# Tuning an antibody against a thioredoxin family protein

The target is a thioredoxin family protein from Terrimonas ferruginea.

Target sequence: MRTIICACLLWALPAWSQSAAFSDIMNNALKENKPVVISFSGSDWCLPCMRMHKEIFDTDRFRQATAGYGFYNADFPRRKKNMPAEAVRAVNDSLAARFNPEGKFPFTVVISPAGKLIHSWEGFPDSGIESFYATLQTIRNDYGK

Starting antibody Fv, numbered sequentially along each chain: VH: QVQLQQSGAELVKPGASVKLSCKASGYTFTSHNLYWVKQRPGQGLEWIGEINPKSGNANFNEKFKSKATLTVDKSSSTAYMQLSSLTSEDSAVYYCTRPPPDDYWGQGTLVTVSA VL: DIQMTQSPASLSVSVGETVTITCRASENIYNLLAWYQQKQGKSPQLLVYAADNLADGVPSRFSGSGSGTQYSLKINSLQSEDFGSYYCQHYFVNPWTFGGGTKLEIK

The two are predicted to dock like this:
């Protein structure tokens, strides 16, 4: 009798997943006096968004640069199987209406704990990656301890 | 023990200016923004604006941007609000506060504008 | 500006009754909503933050609920010390605005 051992692969969560609700991120940002990065992305169609996640958001450099930030990824997939729950879609649509009204992708904003737009970047910062990180540092220096 | 201690009541004439203070203790002064709130008798609450004590940058409710000036003195852990060109509409209690989820309010400063 | 419409403007109720106060935002505020109690001559005191979280030291007879644009504060089994004014406030974007308030009078 042959014993079949089914090994379940431990799947890594997609780097695009965001488990914390936007309200939780903002309440913590107020409590800790942190700015918040909001990323507007298309995880299953936007090639420069995929590049932005791989080369910036998923790197140790970015984690270190944003240690004093909240982070929210507002994902806008196009394939039906990738659509987030209706409640999450409603939040993302409302954030885009306020902070990305032209519907640009990738689009990255920094907001204050009080929801004031501080800075925005359109697209992947090809020739401006050092300026991108310098701006994050400058903003962070105005916040926290 | 976080405390926001505000300056005492003010009786002032129309057209004058007044400078209110809010001394913070029990936390690192530069770690949180301070907010100012106006309450006239029989009226609700109005948010005036905020100041970031680390940078000194202030943001205002548009309604108050020509009326109020917000500053800080880091060495004394004190925030200030100056109200200019006072009228009877400026007679109110003024609070300094840290925002939700915190629950730290100054005791309020009564400003009375009277001829 | 985000407008906060609070109702009712006043209530006169007996001790032991249940009270519900409502607050409508003119646009989504993402549960970034607080409820305050203000007793006459005192500073406001936080009751609820993030729509449904009780602040420290607040009795469990208080509860907040709601999402999107519709929010409520409920007071079960009203006590005599609950007399005063109640305000909602959003804390999403500049300007942070308050509801018009509710005076709660105890018979």
């Amino acid at each position: 009798m042959r014993t079949i051992i089914c090994a379940c692969l431990l799947w890594a969560l997609p780097a695009w997943s965001q488990s914390a609700a936007f309200s939780d991120i903002m309440n913590n940002a107020l409590k800790e006096n942190k700015p918040v990065v909001i990323s507007f992305s298309g995880s299953d169609w936007c090639l420069p968004c995929m590049r932005m996640h791989k080369e910036i958001f998923d790197t140790d450099r970015f984690r270190q640069a944003t240690a004093g930030y909240g982070f929210y990824n507002a994902d806008f997939p196009r394939r039906k199987k990738n659509m987030p729950a209706e409640a999450v879609r409603a939040v993302n649509d409302s954030l885009a209406a306020r902070f990305n009204p032209e519907g640009k992708f990738p689009f990255t904003v920094v907001i204050s704990p009080a929801g004031k737009l501080i800075h925005s970047w359109e697209g992947f910062p090809d020739s401006g990656i050092e300026s991108f990180y310098a701006t994050l540092q400058t903003i962070r220096n105005d916040y926290g301890k | 023990q976080v405390q926001l201690q505000q300056s005492g009541a003010e009786l002032v004439k129309p057209g004058a200016s007044v400078k209110l203070s809010c001394k913070a203790s029990g936390y690192t002064f530069t770690s949180h923004n301070l907010y100012w709130v106006k309450q006239r008798p029989g009226q609700g609450l109005e948010w005036i604006g905020e100041i970031n004590p680390k940078s000194g940058n202030a943001n205002f409710n548009e309604k108050f941007k020509s009326k109020a000036t917000l500053t800080v003195d880091k060495s004394s852990s004190t925030a200030y609000m100056q109200l200019s060109s006072l009228t009877s509409e400026d007679s109110a209690v003024y609070y300094c506060t840290r925002p939700p989820p915190d629950d730290y309010w100054g005791q309020g400063t009564l400003v009375t504008v009277s001829a | 500006d985000i407008q906060m419409t609070q109702s009712p403007a006043s209530l006169s109720v007996s001790v032991g009754e249940t009270v519900t106060i409502t607050c409508r935002a003119s646009e989504n505020i993402y549960n970034l909503l607080a409820w305050y109690q203000q007793k006459q001559g005192k500073s406001p005191q936080l009751l609820v933050y993030a729509a449904d979280n009780l602040a420290d030291g607040v009795p469990s007879r208080f509860s907040g609920s709601g999402s999107g644009t519709q929010y409520s504060l409920k007071i079960n089994s009203l006590q005599s010390e609950d007399f005063g004014s109640y305000y909602c406030q959003h804390y999403f974007v500049n300007p942070w605005t308050f509801g018009g308030g509710t005076k709660l009078e105890i018979k």

Every structure and outcome here is a computer prediction, not a laboratory measurement.

## 1. VH N52Y and VL Y91F

Do VH N52Y and VL Y91F tighten or loosen the modelled complex? They tighten it, and this design becomes the current lead.

VH Tyr52, in CDR-H2, trades a hydrogen bond to the target's Asp142 backbone for packing against Asn33, Pro113 and Tyr143. VL Phe91, in CDR-L3, keeps target Leu30 but lacks the hydroxyl that bonded to Asn27, which VL Leu32 and Ala50 now touch. Either substitution could account for the gain.

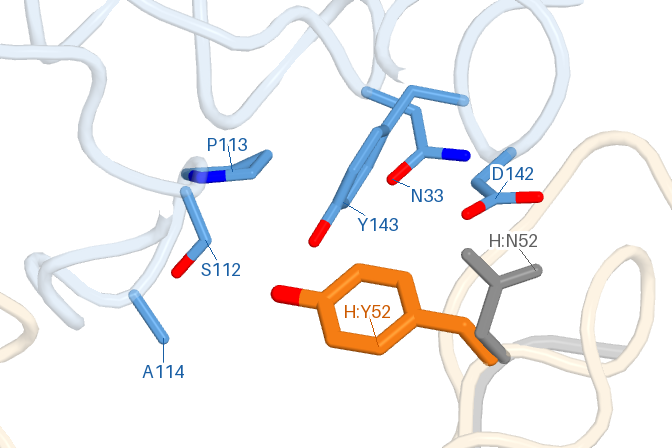
VH N52Y near target Asn33, Pro113 and Tyr143, with the old side chain gray, the new one orange and target residues blue. Dashes in these pictures mark polar contacts in a single prediction; the text follows the consensus of the predictions, so the two can differ.

## 2. VH Y52R and P101L

Do VH Y52R and P101L improve or worsen predicted binding? They worsen it.

VH Arg52 forms a salt bridge with target Asp142 but gives up the ring's contacts with Asn33 and Pro113. In CDR-H3, VH Leu101 meets target Leu30 instead of Kim's neighbouring Lys31, while VH Pro99 loses Leu30. The new charge pair may not repay the disturbed packing.

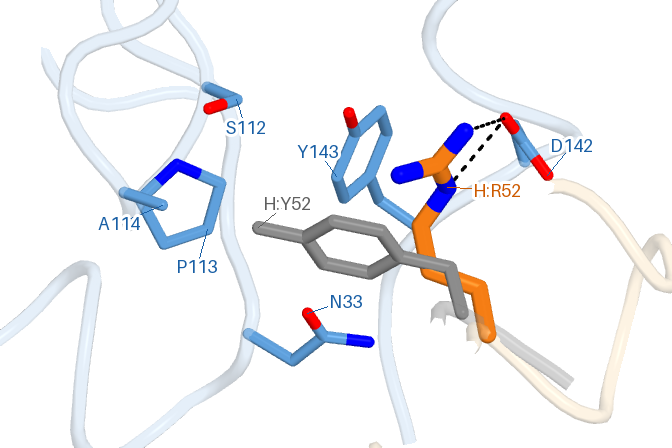
VH Y52R beside target Asp142 and Tyr143.

## 3. VL F91Y

Would VL F91Y strengthen the current lead's grip? No, the predicted grip weakens.

The restored hydroxyl bonds to target Asn27 again, but VL Leu32 and Ala50 lose that residue, and VL Tyr30 shifts from target Ser23 to Ser94. Phenylalanine is therefore preferred in this background, perhaps because of how its neighbours settle.

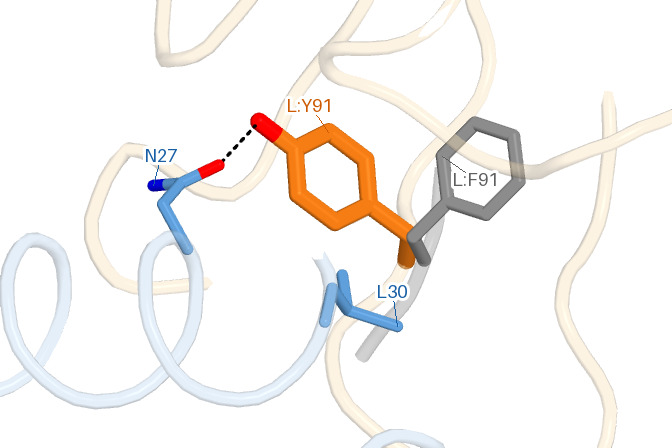
VL F91Y with target Asn27 and Leu30.

## 4. VH N57F and VL N94F

Is the design with VH N57F and VL N94F a better binder than the current lead? No, it is predicted to be far poorer.

VH Asn57 only grazes target Asp142, as VL Asn94 does target Ala114. Two bulky rings may be hard to accommodate, but this antibody cannot be placed reliably on the target, so the cause is uncertain.

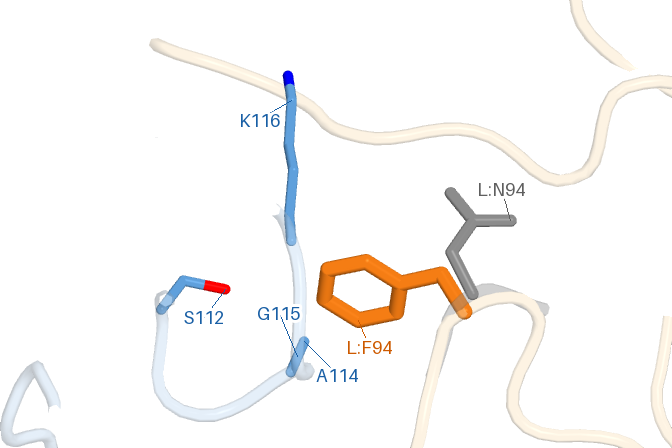
VL N94F, overlaid on the earlier pose, near target Ala114 and Lys116.

## 5. VH S55N and VL V93T

Should VH S55N and VL V93T be adopted or avoided? Avoided, as predicted binding drops sharply.

In the current lead, VH Ser55 rests against target Asp142, and VL Val93 against target Arg98 and Gly115. Threonine replaces a methyl with a hydroxyl, which could spoil that packing, but there is no dependable structure to check.

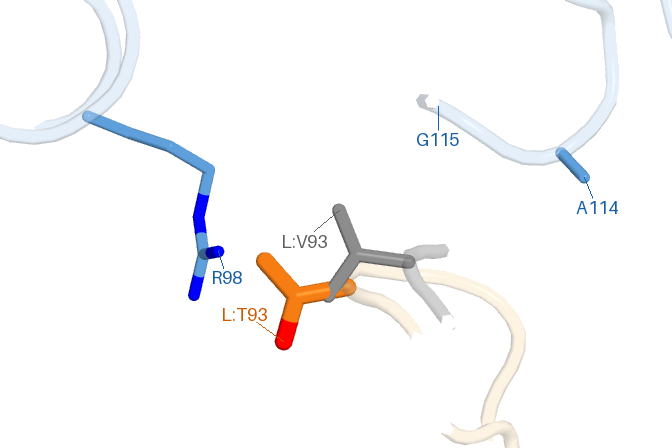
VL V93T, overlaid on the earlier pose, near target Arg98 and Gly115.

## 6. VH S31N and N57K

What is the net effect of VH S31N and N57K? A gain in predicted binding, and both join the current lead.

VH Asn31, in CDR-H1, touches target Lys145 just as serine did. In CDR-H2, the longer, positively charged VH Lys57 turns a glancing contact with target Asp142 into packing and a salt bridge. That is a plausible source of the gain, although neither substitution is tested alone.

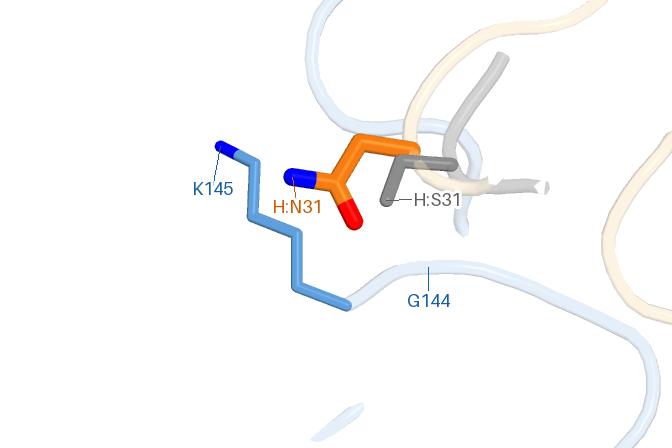
VH S31N beside target Gly144 and Lys145.

## 7. VL N31K and N94Q

Do VL N31K and N94Q make the modelled complex tighter or looser? Looser.

Both asparagines were marginal contacts. Now VL Lys31 reaches target Ser23, and VL Gln94 meets target Ala114 with a backbone-to-backbone hydrogen bond. Losses elsewhere may outweigh this: VH Tyr52 leaves target Pro113 and Tyr143, and VH Ser55 leaves Asp142.

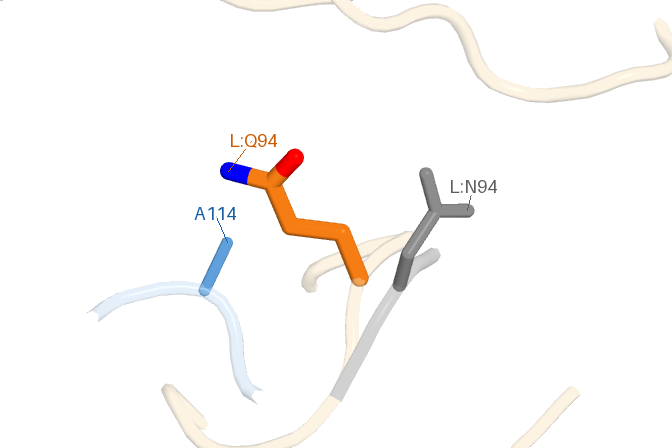
VL N94Q next to target Ala114.

## 8. VH Y52N and K54G, VL Y30V and V93I

Does combining VH Y52N and K54G with VL Y30V and V93I help or hurt? It hurts predicted binding badly.

VH Gly54 loses the lysine's hold on target Asn141 and the Tyr143 backbone, and may make CDR-H2 floppier. VH Asn52 replaces ring packing with a hydrogen bond to target Asn33. VL Val30 keeps target Phe22 and Val91 but drops Ser23, while VL Ile93 retains valine's partners. No single substitution can be blamed.

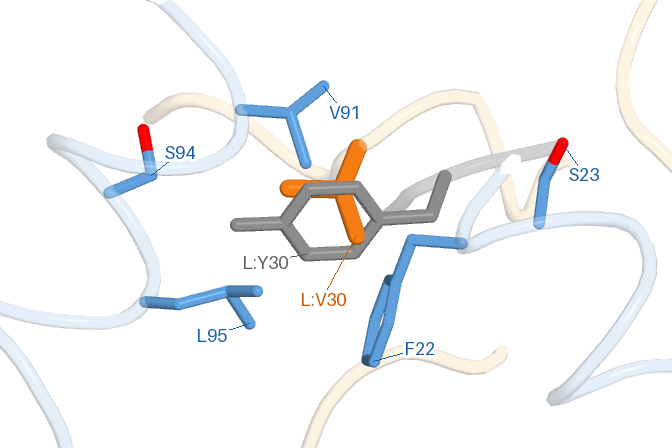
VL Y30V near target Phe22, Ser23 and Val91.

## 9. VL V93M and W96F

Would VL V93M and W96F firm up the grip? No, it is predicted to become much weaker.

In CDR-L3, VL Val93 contacts target Arg98 and Gly115, and VL Trp96 spans target Leu30 and Ala114. A smaller ring and a longer, flexible methionine may fit poorly, though the new complex is too uncertain to read.

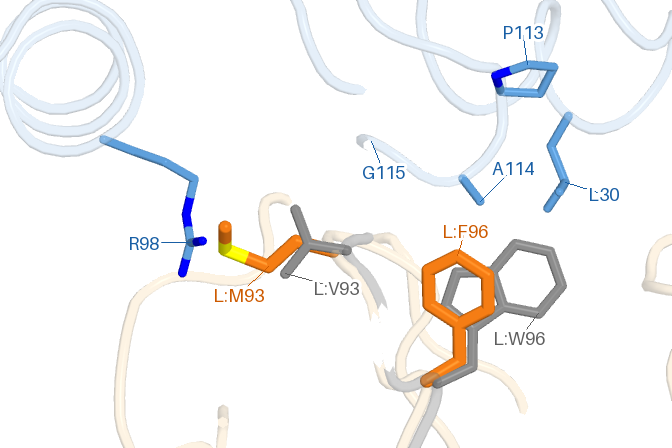
VL V93M and W96F, overlaid on the earlier pose, near target Leu30, Arg98 and Ala114.

## 10. VH N33H, VL Y30V, F91Y and N94Q

Does VH N33H with VL Y30V, F91Y and N94Q outperform the current lead? Yes, it is the better predicted binder, and all four carry forward.

VH His33 packs against target Asn33, previously only brushed. VL Val30 keeps the hydrophobic target pair Phe22 and Val91, VL Tyr91 regains its bond to target Asn27, and VL Gln94 pairs backbones with target Ala114. Each VL substitution has appeared in a losing design, so context seems to matter, unless the histidine simply outweighs them.

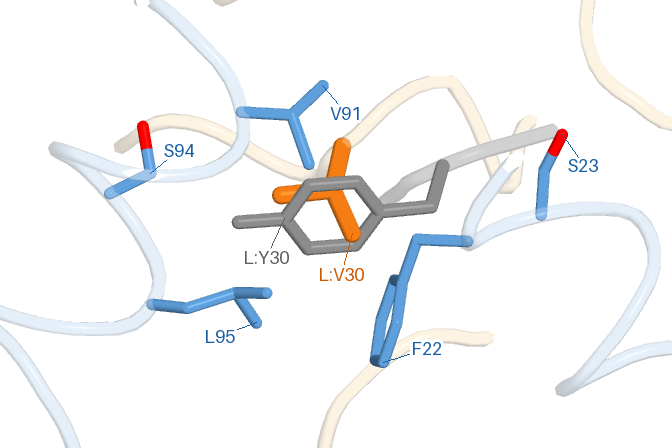
VL Y30V with target Phe22, Val91 and Ser94.

## 11. VL A55N

Is VL A55N one to keep or to skip? One to skip, since computed binding falls.

Neither side chain at this CDR-L2 position makes lasting contact with the target. Elsewhere, VH Lys54 loses target Lys145 while other contacts form. The contacts offer no direct explanation.

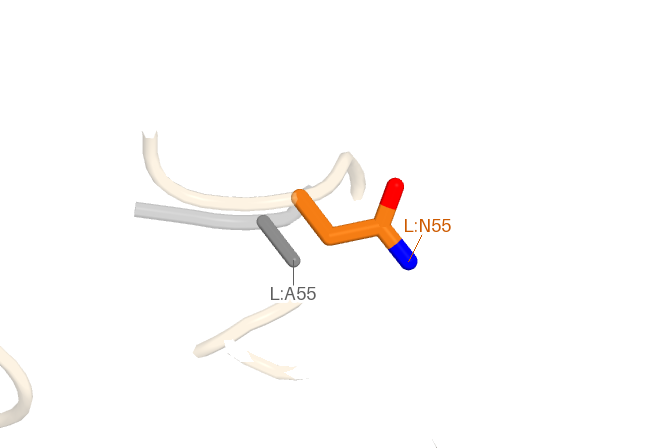
VL A55N, with no target residue near enough to draw.

## 12. VH Y52N

What does VH Y52N do on balance? It brings a predicted gain and enters the current lead.

The tyrosine touched target Asn33 and bonded to the Gly144 backbone. VH Asn52 instead recovers its original bond to the target's Asp142 backbone, and VH Lys54 moves from target Lys145 to Asp142 and the Tyr143 backbone. With VH His33 now nearby, the smaller residue may let CDR-H2 seat better.

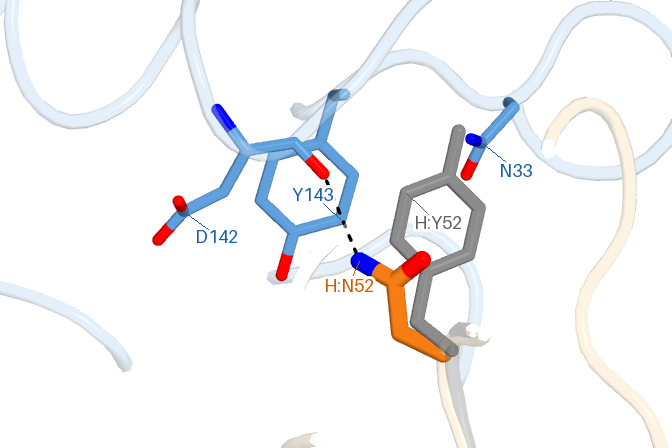
VH Y52N, with the old binder overlaid on the new pose, near target Asn33, Asp142 and Tyr143.

## 13. VH H33N and S55N, VL V93D and Q94Y

Do VH H33N and S55N with VL V93D and Q94Y tighten or loosen the computed complex? They loosen it.

VL Asp93 gains a salt bridge to target Arg98 but loses Phe99, and VH Asn55 hydrogen-bonds to target Asp142. Meanwhile VH Asn33 largely releases target Asn33 and Pro113, VL Tyr94 loses the bond to target Ala114, and the VH Lys57 salt bridge breaks. The new polar contacts apparently fail to compensate.

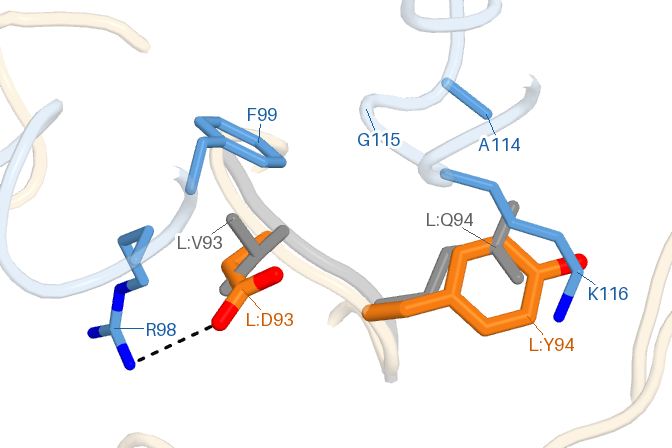
VL V93D and Q94Y near target Arg98, Phe99, Ala114 and Lys116.

## 14. VH K54R and S55T

Do VH K54R and S55T improve or worsen predicted binding? Neither, so the current lead stays.

Both positions still contact target Asp142, although VH Arg54 exchanges target Tyr143 for Gly144. Preserving a positive charge and a small hydroxyl side chain may be why the pair is tolerated.

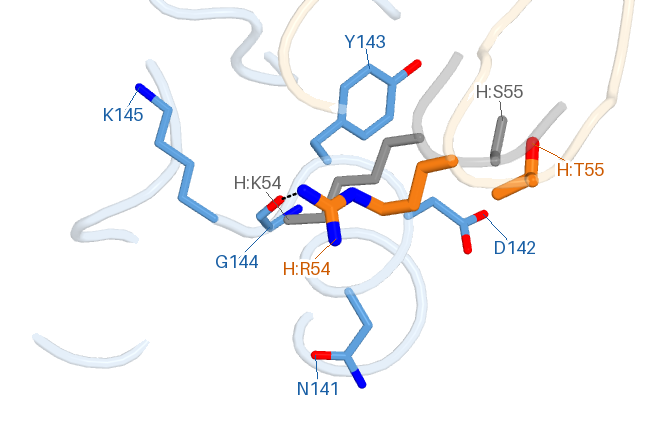
VH K54R and S55T along target Asp142, Tyr143 and Gly144.

## 15. VL F92P

Would VL F92P strengthen the hold on the target? No, the modelled hold weakens greatly.

VL Phe92 lies against target Phe22, Leu95 and Arg98. Proline abandons these for target Met26, Leu30 and Ala114. The cost probably reflects the missing aromatic ring, proline's constraint on the CDR-L3 backbone, or both.

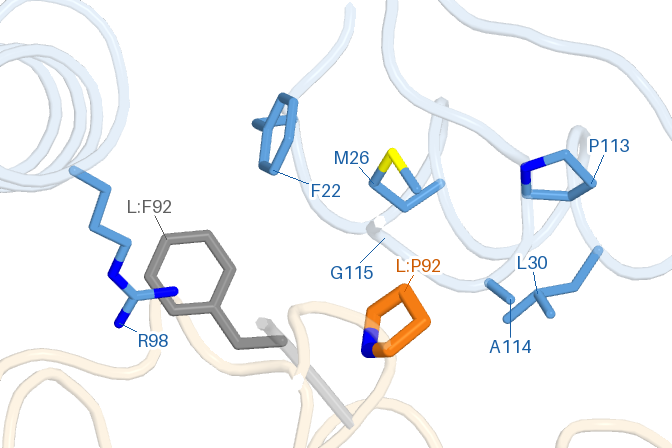
VL F92P among target Phe22, Met26, Leu30 and Arg98.

## 16. VH H33Y and P100V, VL L32V and Y49L

Is the design with VH H33Y and P100V plus VL L32V and Y49L a better binder? No, it is expected to be far poorer.

VH Tyr33 turns from target Asn33 and Pro113 to Tyr143, and VL Val32 swaps target Met26 for Phe22. VH Val100 and framework VL Leu49 remain peripheral, although removing a proline could reshape CDR-H3. Any of these may contribute.

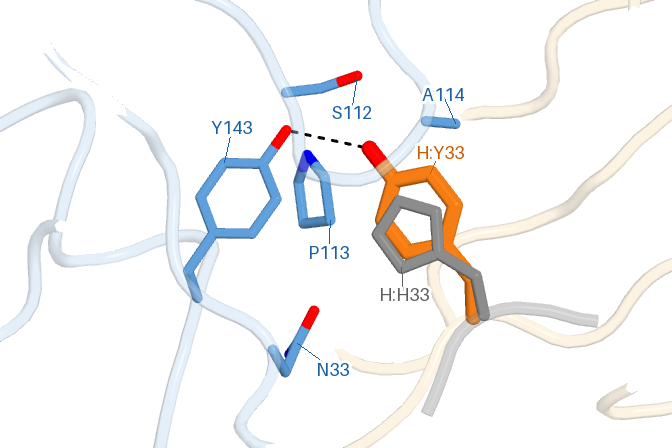
VH H33Y near target Asn33, Pro113 and Tyr143.

## 17. VL N28S and L32Y

Should VL N28S and L32Y be taken or left? Left, because predicted binding falls steeply.

In CDR-L1, VL Ser28 keeps the hydrogen bond to target Ser94 but not the packing. VL Tyr32 adds bonds to the target backbone at Phe22 and Met26. Its bulk may displace CDR-L3, which loses packing against target Asn27, Arg98 and Lys116.

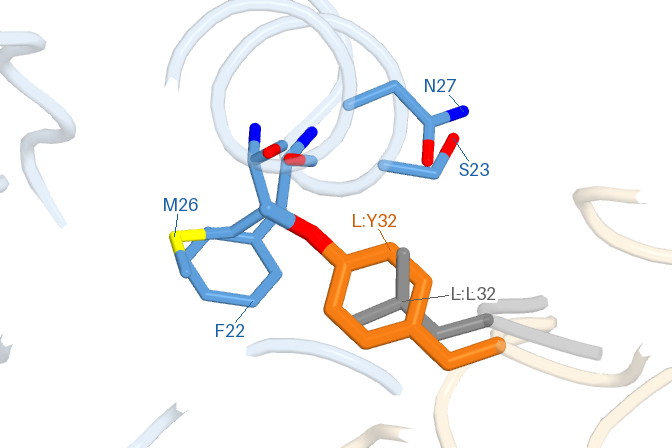
VL L32Y against target Phe22, Ser23 and Met26.

## What this target wants

Design 12 is the best overall, with a confidently modelled interface and far better predicted binding than the start. It carries VH S31N, N33H and N57K, plus VL Y30V and N94Q.

Final sequence: VH: QVQLQQSGAELVKPGASVKLSCKASGYTFTNHHLYWVKQRPGQGLEWIGEINPKSGKANFNEKFKSKATLTVDKSSSTAYMQLSSLTSEDSAVYYCTRPPPDDYWGQGTLVTVSA VL: DIQMTQSPASLSVSVGETVTITCRASENIVNLLAWYQQKQGKSPQLLVYAADNLADGVPSRFSGSGSGTQYSLKINSLQSEDFGSYYCQHYFVQPWTFGGGTKLEIK

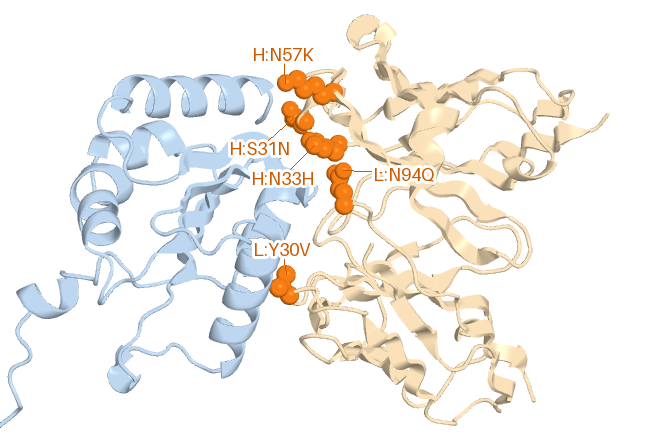
The final complex, with the target pale blue, the binder pale orange and side chains that differ from the start as orange spheres.

Around target Asp142 and Tyr143, the predictions favor polar and positive side chains: VH Asn52 and Lys54 bonding to backbone, a small hydroxyl residue at VH 55, and VH Lys57 forming a salt bridge. VH His33 covers target Asn33 and Pro113.

On the helical face around target Phe22, Met26 and Leu30, they favor hydrophobic packing from an aromatic VL Phe92, supported by VL Val30, Leu32 and Val93 and by VH Pro99. VL Tyr91 and Gln94 add hydrogen bonds, VL Trp96 covers target Ala114, and VL Glu27 pairs with target Arg98.

They disfavor proline at VL 92 and asparagine at VL 55. Every design altering VL Leu32 or Val93 also fares worse, though always alongside other substitutions. Choices at VH 52 and VL 91 appear to depend on their surroundings, and a new hydrogen bond or salt bridge is no assurance of a predicted gain when existing contacts give way.